Side-chain changes in a minibinder against a DUF6129 protein

The starting design was a 90-residue minibinder, modelled with its second strand running alongside a strand of the target, a DUF6129 domain-containing protein from Aquaspirillaceae. The structures and binding effects described here were all computed, not measured, and may be mistaken.

Target: MIAADMLDTIADAVAHTPDAASLRSRFPDLHVTECSEDDMPVRANPVRETAGHLIYLVTGASGHCLSLTHETDLATGIVVACRSTDD

Starting design: SLYFVTLIRFLDPNQKEAEFMNFYAKSPKEIKEIAEKNGIEVDFKKLKSKVNKHDFKKKSKGRPLRVKFYDKKGRRVATARIELVSPNQN

The predicted pose of the binder on its target:
């Protein structure tokens, strides 16, 4: 479960220190998965955006197989997707 | 070598839903085996070639290798994000 004010705190952390190790240290109960924007389904919508990253919520009991969700009360982790670089 | 792999499977025809699986693998063969357990068809020679050719020590956003998987109709069904965690020197 990730409350809306916690999500705002997470988004601020991503904006300043987006690396997964730092995020996991600050939010020890949070599953953090890194990827690229291009790895995401094209019609999935992030719940928060920063200049460098898109933030999605995931849910999953084990942390090994996580599904996208928009439900903050179901969320157990985030996906931090780095925005695409120009070629 | 030890790789950390994030496997992203697309779950719906509108490309709106996905599952994320994180795992370690020692070789391209292990990556293939896990992907196939999840219903993903893998061209092993192509996967092995991509892993062997990729520069995992880049200082850029291109450091992780990204491999796309397609069904027989050419639709993307998954992507793997592969990072080198530990070079195996044996």
């Amino acid at each position: 479960m990730i409350a809306a004010d916690m999500l705002d705190t997470i988004a601020d952390a991503v904006a300043h220190t987006p690396d997964a190790a730092s995020l996991r240290s600050r939010f020890p109960d949070l599953h953090v998965t890194e990827c690229s924007e291009d790895d995401m389904p094209v019609r999935a919508n992030p719940v928060r955006e920063t200049a460098g990253h898109l933030i999605y919520l995931v849910t999953g009991a084990s942390g090994h197989c996580l599904s996208l969700t928009h439900e903050t009360d179901l969320a157990t982790g985030i996906v931090v997707a780095c925005r695409s670089t120009d070629d | 070598s030890l790789y950390f792999v994030t496997l992203i499977r697309f779950l719906d025809p509108n490309q709106k839903e996905a599952e994320f699986m994180n795992f370690y693998a020692k070789s391209p063969k292990e990556i293939k085996e896990i992907a196939e357990k999840n219903g993903i068809e893998v061209d092993f020679k192509k996967l092995k070639s991509k892993v062997n050719k990729h520069d995992f020590k880049k200082k850029s956003k291109g450091r992780p290798l990204r491999v796309k998987f397609y069904d027989k109709k050419g639709r993307r069904v998954a992507t793997a994000r592969i990072e080198l965690v530990s070079p195996n020197q044996n």

Binder Ala18 and Phe20 made backbone hydrogen bonds to target Leu68 and Leu66, and the Phe20 ring lay among target Met40, Val58, Leu68 and Val79. Binder Phe10, Gln15 and Lys16 met the target loop from Met40 to Arg43. Binder Arg66, Arg76, Thr79 and Arg81 faced an acidic stretch containing target Glu34, Asp38 and Asp39. Each variant was made from the best design so far, the template, and all substitutions were in the binder.

The first variant changed lysine 61 to leucine and threonine 79 to tyrosine, and it underperformed badly in silico. No reliable binding arrangement emerged. Lys61 had made no lasting contact, whereas Thr79 had rested against target Asp39. A large ring may not fit there, although the paired changes left the cause open.

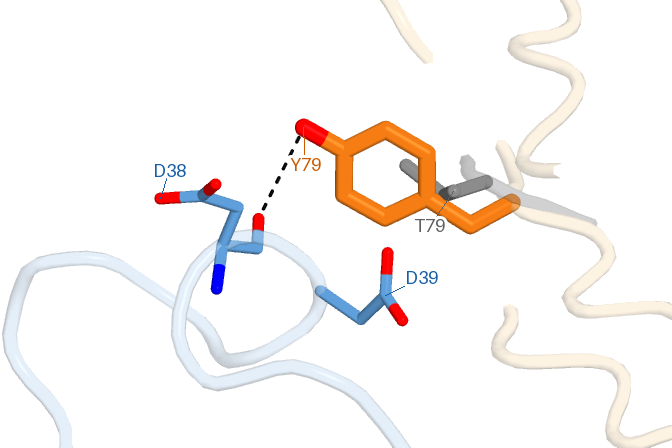
Threonine 79 to tyrosine near target Asp38 and Asp39, with the old side chain gray, the new one orange and target residues blue. Each close-up shows one of several predicted models, with close polar atoms joined by dashes; the text follows the consensus of the predictions, so the two can differ.

Substituting phenylalanine 10 to serine and glutamate 19 to aspartate was predicted to diminish binding. Phe10 had covered target Met40 and Pro41, and the small, polar serine lost that contact. Asp19 traded contact with target Cys65 for a hydrogen bond to target Ser67, while binder Arg66 lost its salt bridge to target Asp38. The new bond apparently did not make up for these losses.

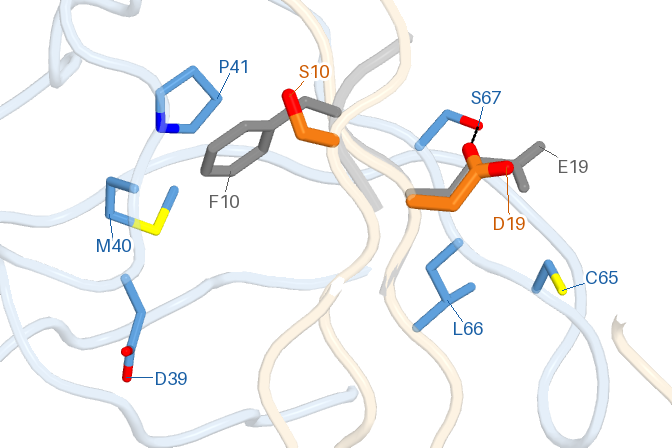
Glutamate 19 to aspartate and phenylalanine 10 to serine, with target Met40, Pro41, Cys65 and Ser67.

With glutamine 15 to histidine, alanine 18 to serine and asparagine 22 to serine, predicted affinity fell steeply. The binder could no longer be placed with confidence. Gln15 had bonded through its backbone to target Val42 and Arg43, Ala18 had touched target Pro41, and Asn22 had hydrogen-bonded to target Thr33. A hydroxyl at 18 may suit its nonpolar surroundings poorly, but any of the three could have been responsible.

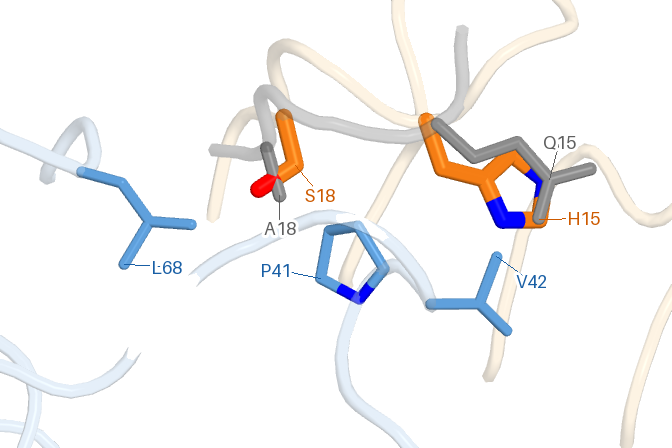
Glutamine 15 to histidine and alanine 18 to serine, overlaid on the template's pose near target Pro41, Val42 and Leu68.

Asparagine 22 to tyrosine, made alone, was predicted to boost binding. Tyrosine kept a hydrogen bond to target Thr33 while lying against target His31, Thr33, His64 and Leu66, and its backbone bonded to His64. The ring probably helped by covering surface that asparagine could not reach, with the strand pairing extended as well. Elsewhere, binder Ala18 gained side-chain contact with target Leu68, and binder Glu83 no longer sat near the like-charged target Glu34. This variant became the template.

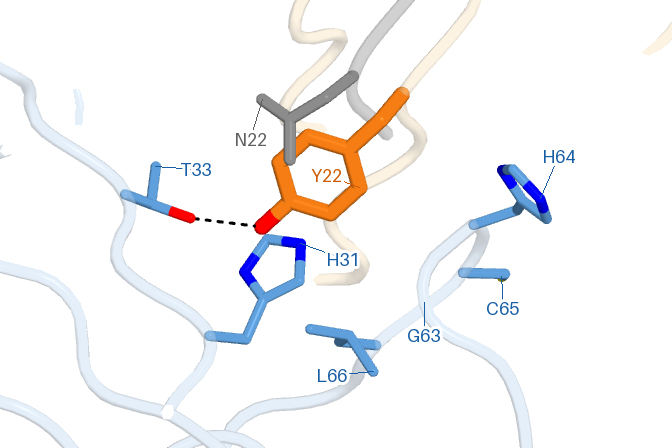
Asparagine 22 to tyrosine among target His31, Thr33, His64 and Leu66.

The combination of isoleucine 8 to tyrosine, glutamate 17 to aspartate and arginine 76 to lysine was predicted to be strongly deleterious. Its placement on the target was uncertain. Ile8 had only grazed target Cys35 and Asp39, and Glu17 had been similarly peripheral, but Arg76 had hydrogen-bonded to the backbone of target Asp38. Crowding by the tyrosine and the loss of arginine's reach were both plausible causes.

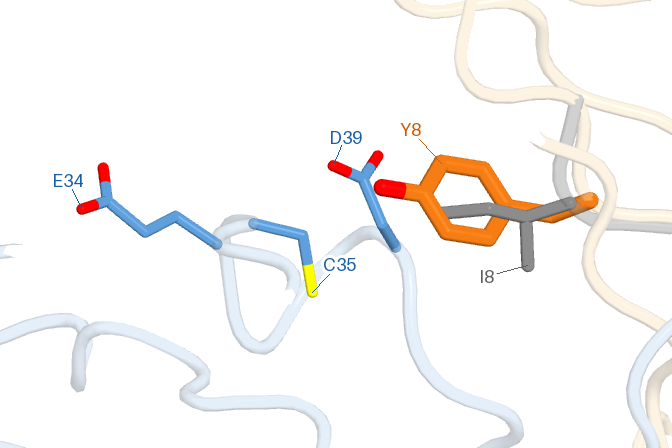
Isoleucine 8 to tyrosine beside target Glu34, Cys35 and Asp39.

A variant carrying lysine 16 to leucine and tyrosine 22 to histidine underperformed the template in silico. Leucine still leaned on target Arg43. Histidine kept the hydrogen bond and contact with target Thr33 but gave up target His31, His64 and Leu66, and binder Ala18 lost its backbone bond to target Leu68. Despite some new contacts elsewhere, this suggested that bonding to Thr33 was only part of what tyrosine offered.

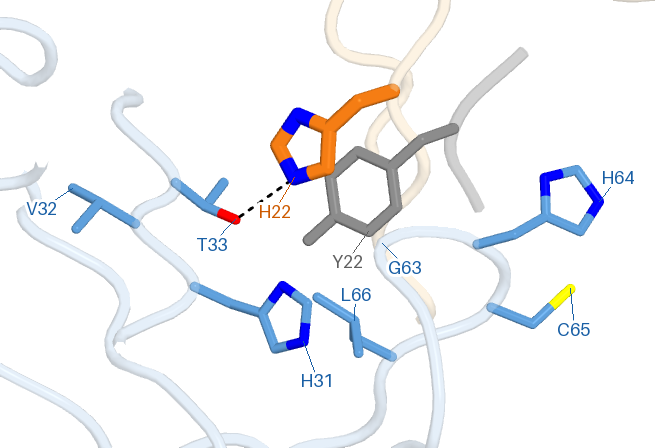
Tyrosine 22 to histidine, with target His31, Thr33, His64 and Leu66.

Predicted affinity dropped sharply on changing isoleucine 8 to methionine, phenylalanine 10 to tyrosine and lysine 16 to glutamate. The model found no dependable complex. Phe10 had sat against target Asp39, Met40 and Pro41, where an added hydroxyl might be hard to accommodate. The changes at 8, by target Asp39, and at 16, by target Arg43, could not be separated from it.

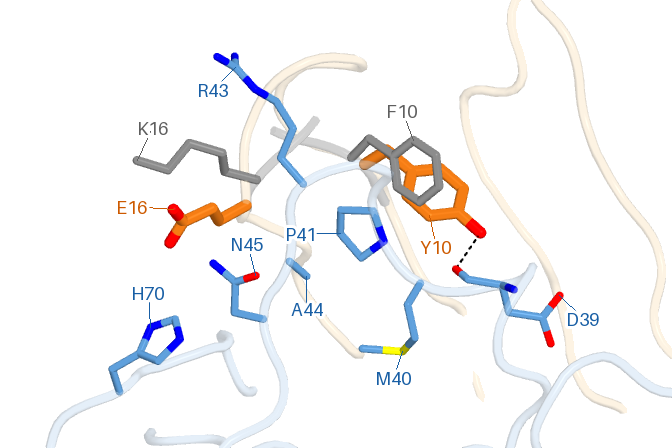
Lysine 16 to glutamate and phenylalanine 10 to tyrosine along the target stretch from Asp39 to Asn45.

Alanine 18 to glycine, phenylalanine 20 to aspartate and tyrosine 22 to isoleucine together were predicted to diminish binding greatly. The binding mode became unclear. All three lay on the pairing strand, and aspartate offered a charge to the hydrophobic patch formed by target Met40, Val58, Leu68 and Val79. Burying a carboxylate there would be costly, and the Tyr22 ring and Ala18 methyl were gone too.

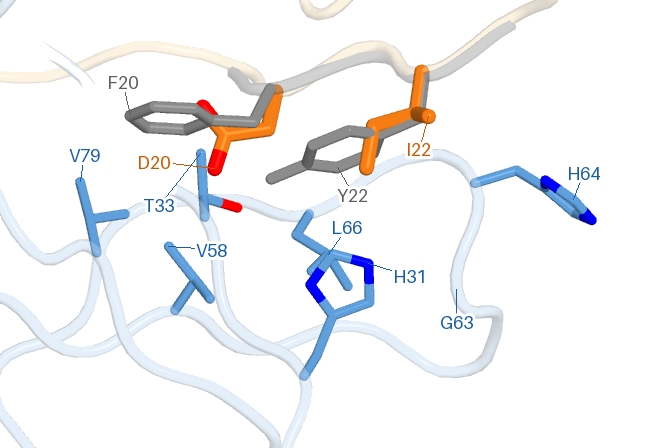
Phenylalanine 20 to aspartate and tyrosine 22 to isoleucine, superposed on the template's pose near target Thr33, Val58, Leu66 and Val79.

Pairing alanine 18 to glycine with phenylalanine 20 to alanine underperformed by a wide margin in silico. Again no convincing complex formed, although Tyr22 remained and no charge had been introduced. Stripping nonpolar bulk from the strand therefore seemed sufficient. Alanine would leave the target's hydrophobic patch largely uncovered, and glycine could loosen the strand, so their shares remained unknown.

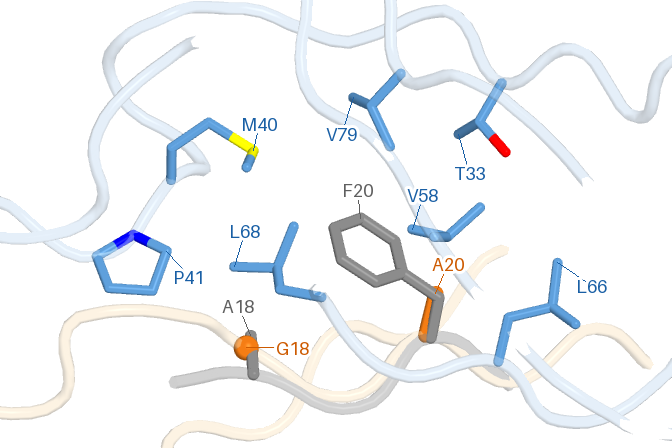
Phenylalanine 20 to alanine and alanine 18 to glycine, set on the template's pose with target Met40, Pro41, Val58, Leu68 and Val79.

Isoleucine 8 to methionine with lysine 16 to glycine was predicted to be deleterious. Methionine settled against target Asp39, but glycine only skimmed target Arg43 and its neighbours, where lysine had made firm contact. Losing that side chain and making the loop more flexible may have outweighed any gain at 8.

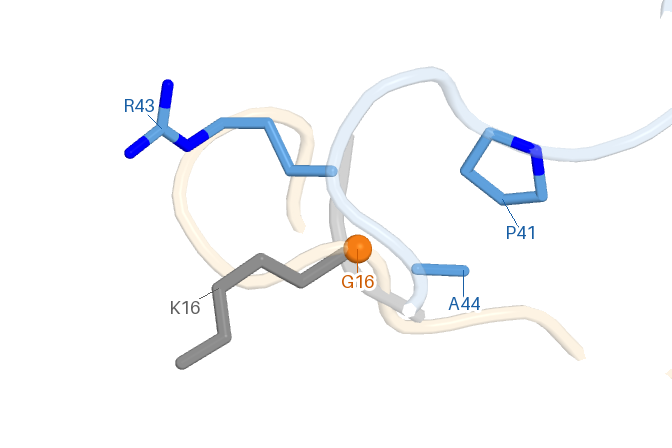
Lysine 16 to glycine near target Pro41, Arg43 and Ala44.

When lysine 16 to glutamate was combined with arginine 66 to histidine, predicted affinity rose. Glu16 kept contact with target Arg43, now with a complementary charge. His66 replaced a salt bridge to target Asp39 with a hydrogen bond and close contact. New hydrogen bonds also joined binder Gln15, Arg76 and Thr79 to the backbone of target Ala44, Met40 and Asp39, respectively, suggesting a snugger fit. Neither substitution could be credited alone, but Glu16 now looked an unlikely sole cause of the earlier triple variant's drop. Both were carried into the template.

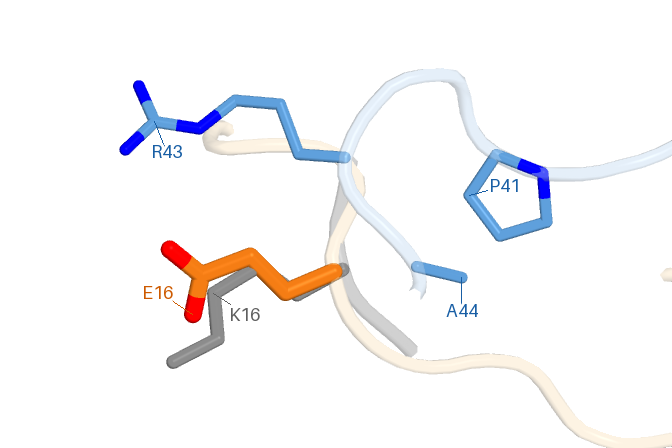
Lysine 16 to glutamate near target Pro41, Arg43 and Ala44.

Changing methionine 21 to phenylalanine and threonine 79 to isoleucine was predicted to be highly deleterious. The binder had no well-defined position. Met21 had merely brushed target His64, whereas Thr79 had hydrogen-bonded to the backbone of target Asp39. Isoleucine is branched like threonine but lacks the hydroxyl, which made it the likelier suspect.

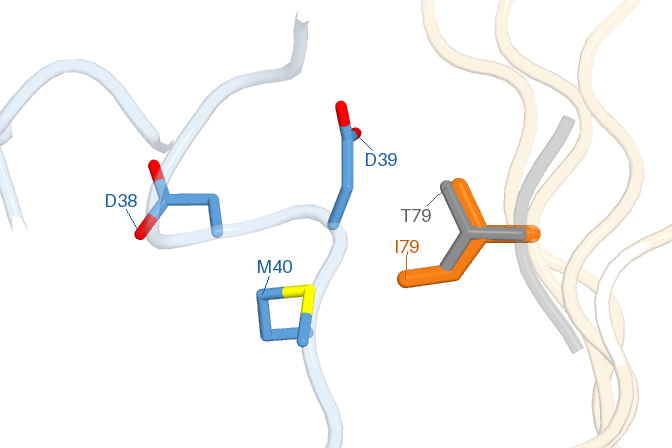
Threonine 79 to isoleucine, overlaid on the template's pose by target Asp38, Asp39 and Met40.

The single substitution arginine 81 to asparagine was predicted to diminish binding severely. Asparagine still touched target Cys35 but lost the contact and salt bridge with target Glu34. Binder Phe10 also came away from target Met40 and Pro41, while binder Thr6 gained a hydrogen bond to target Thr33. The long, positive side chain thus appeared to help seat the whole sheet.

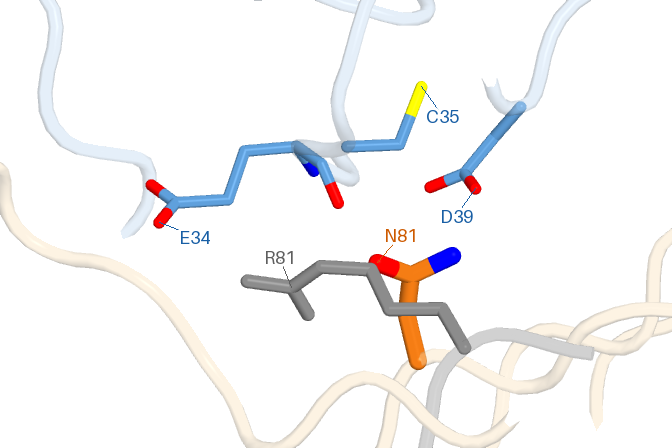
Arginine 81 to asparagine, with target Glu34, Cys35 and Asp39.

Glutamate 19 to glutamine plus threonine 79 to alanine fared far worse than the template in silico. Gln19 still met target Cys65, and Ala79 still met target Asp39 but could not hydrogen-bond to its backbone. Binder Gln15 lost contact with target Pro41 and Val42 and its backbone bond to target Arg43. The missing hydroxyl may have mattered, though position 79 was never changed alone.

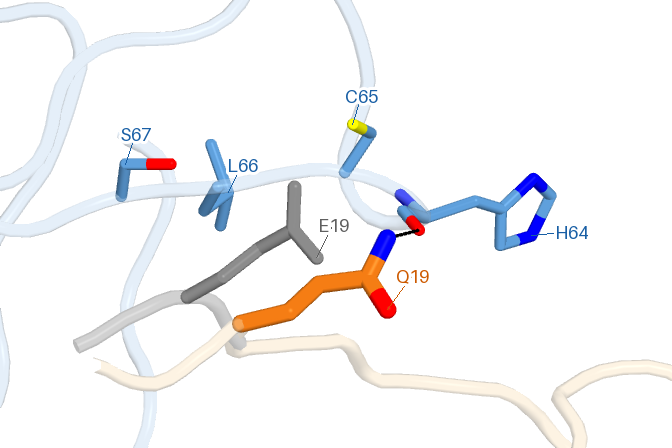
Glutamate 19 to glutamine beside target His64, Cys65, Leu66 and Ser67.

For isoleucine 8 to leucine, glutamine 15 to phenylalanine and glutamate 17 to proline, predicted affinity fell a long way. No trustworthy arrangement was found. Ile8 had rested on target Asp39, and Gln15 had followed the target loop from Pro41 to Ala44. A bulky ring at 15, or proline constraining the backbone just before the pairing strand, could have disturbed that fit.

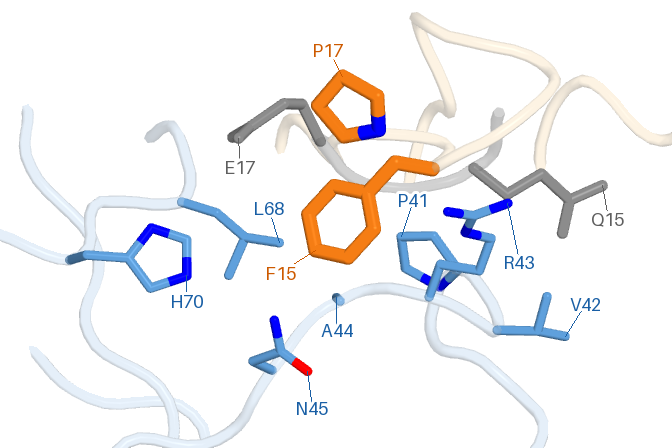
Glutamine 15 to phenylalanine and glutamate 17 to proline, superposed on the template's pose near target Pro41 to Asn45, Leu68 and His70.

Phenylalanine 4 to tyrosine, asparagine 14 to aspartate and glutamate 41 to proline were together predicted to be beneficial. Binder positions 4 and 41 made no lasting target contact before or after, and 14 stayed at the fringe of target Arg43. Binder Gln15 gained a hydrogen bond to the backbone of target Val42, while Glu16 stopped pressing against Arg43. Extra negative charge near that arginine may have helped, but the contacts did not clearly explain the gain. This became the template.

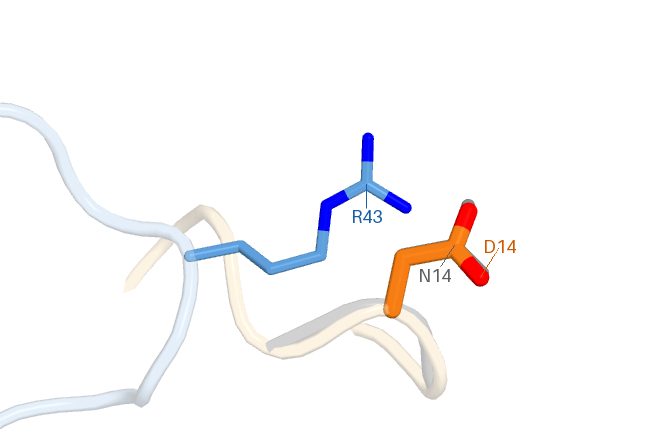
Asparagine 14 to aspartate near target Arg43.

Changing glutamate 16 to arginine and alanine 18 to valine was predicted to weaken binding drastically. The complex could not be modelled with confidence. In the template, Glu16 formed a salt bridge with target Arg43, which arginine would turn into repulsion. Lysine had been accommodated there earlier, however, so crowding of target Pro41 and Leu68 by valine may also have contributed.

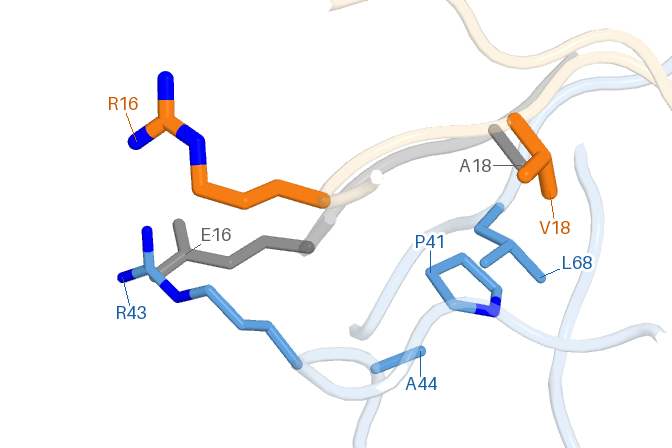
Alanine 18 to valine and glutamate 16 to arginine, with target Pro41, Arg43, Ala44 and Leu68.

The best design overall carried Tyr4, Asp14, Glu16, Tyr22, Pro41 and His66. It far outperformed the starting design in silico, and its interface was predicted with confidence.

Final design: SLYYVTLIRFLDPDQEEAEFMYFYAKSPKEIKEIAEKNGIPVDFKKLKSKVNKHDFKKKSKGRPLHVKFYDKKGRRVATARIELVSPNQN

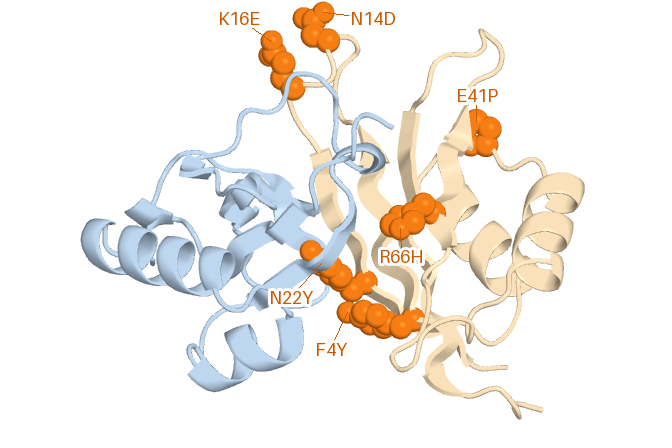
The final complex, with the target pale blue, the binder pale orange and side chains differing from the start as orange spheres.

For this target, the predictions favored a binder strand paired with the target backbone from His64 to Leu68, bearing alanine at 18, phenylalanine at 20 over the hydrophobic patch, and tyrosine at 22 against target His31 and Thr33. They also favored a long, positive side chain at binder 81 for target Glu34. Tyr22 and Arg81 had the clearest support, since each was tested alone.

On evidence from combined substitutions, the predictions favored binder Phe10 and Gln15 along the target's Pro41 loop, an acidic residue at 16 facing target Arg43, and hydrogen bonding from His66, Arg76 and Thr79 around target Asp38 to Met40. They argued against shrinking or charging binder position 20, replacing Ala18, dropping the ring at 10, giving up the small hydroxyl-bearing side chain at 79, or swapping Arg81 for a short, neutral residue.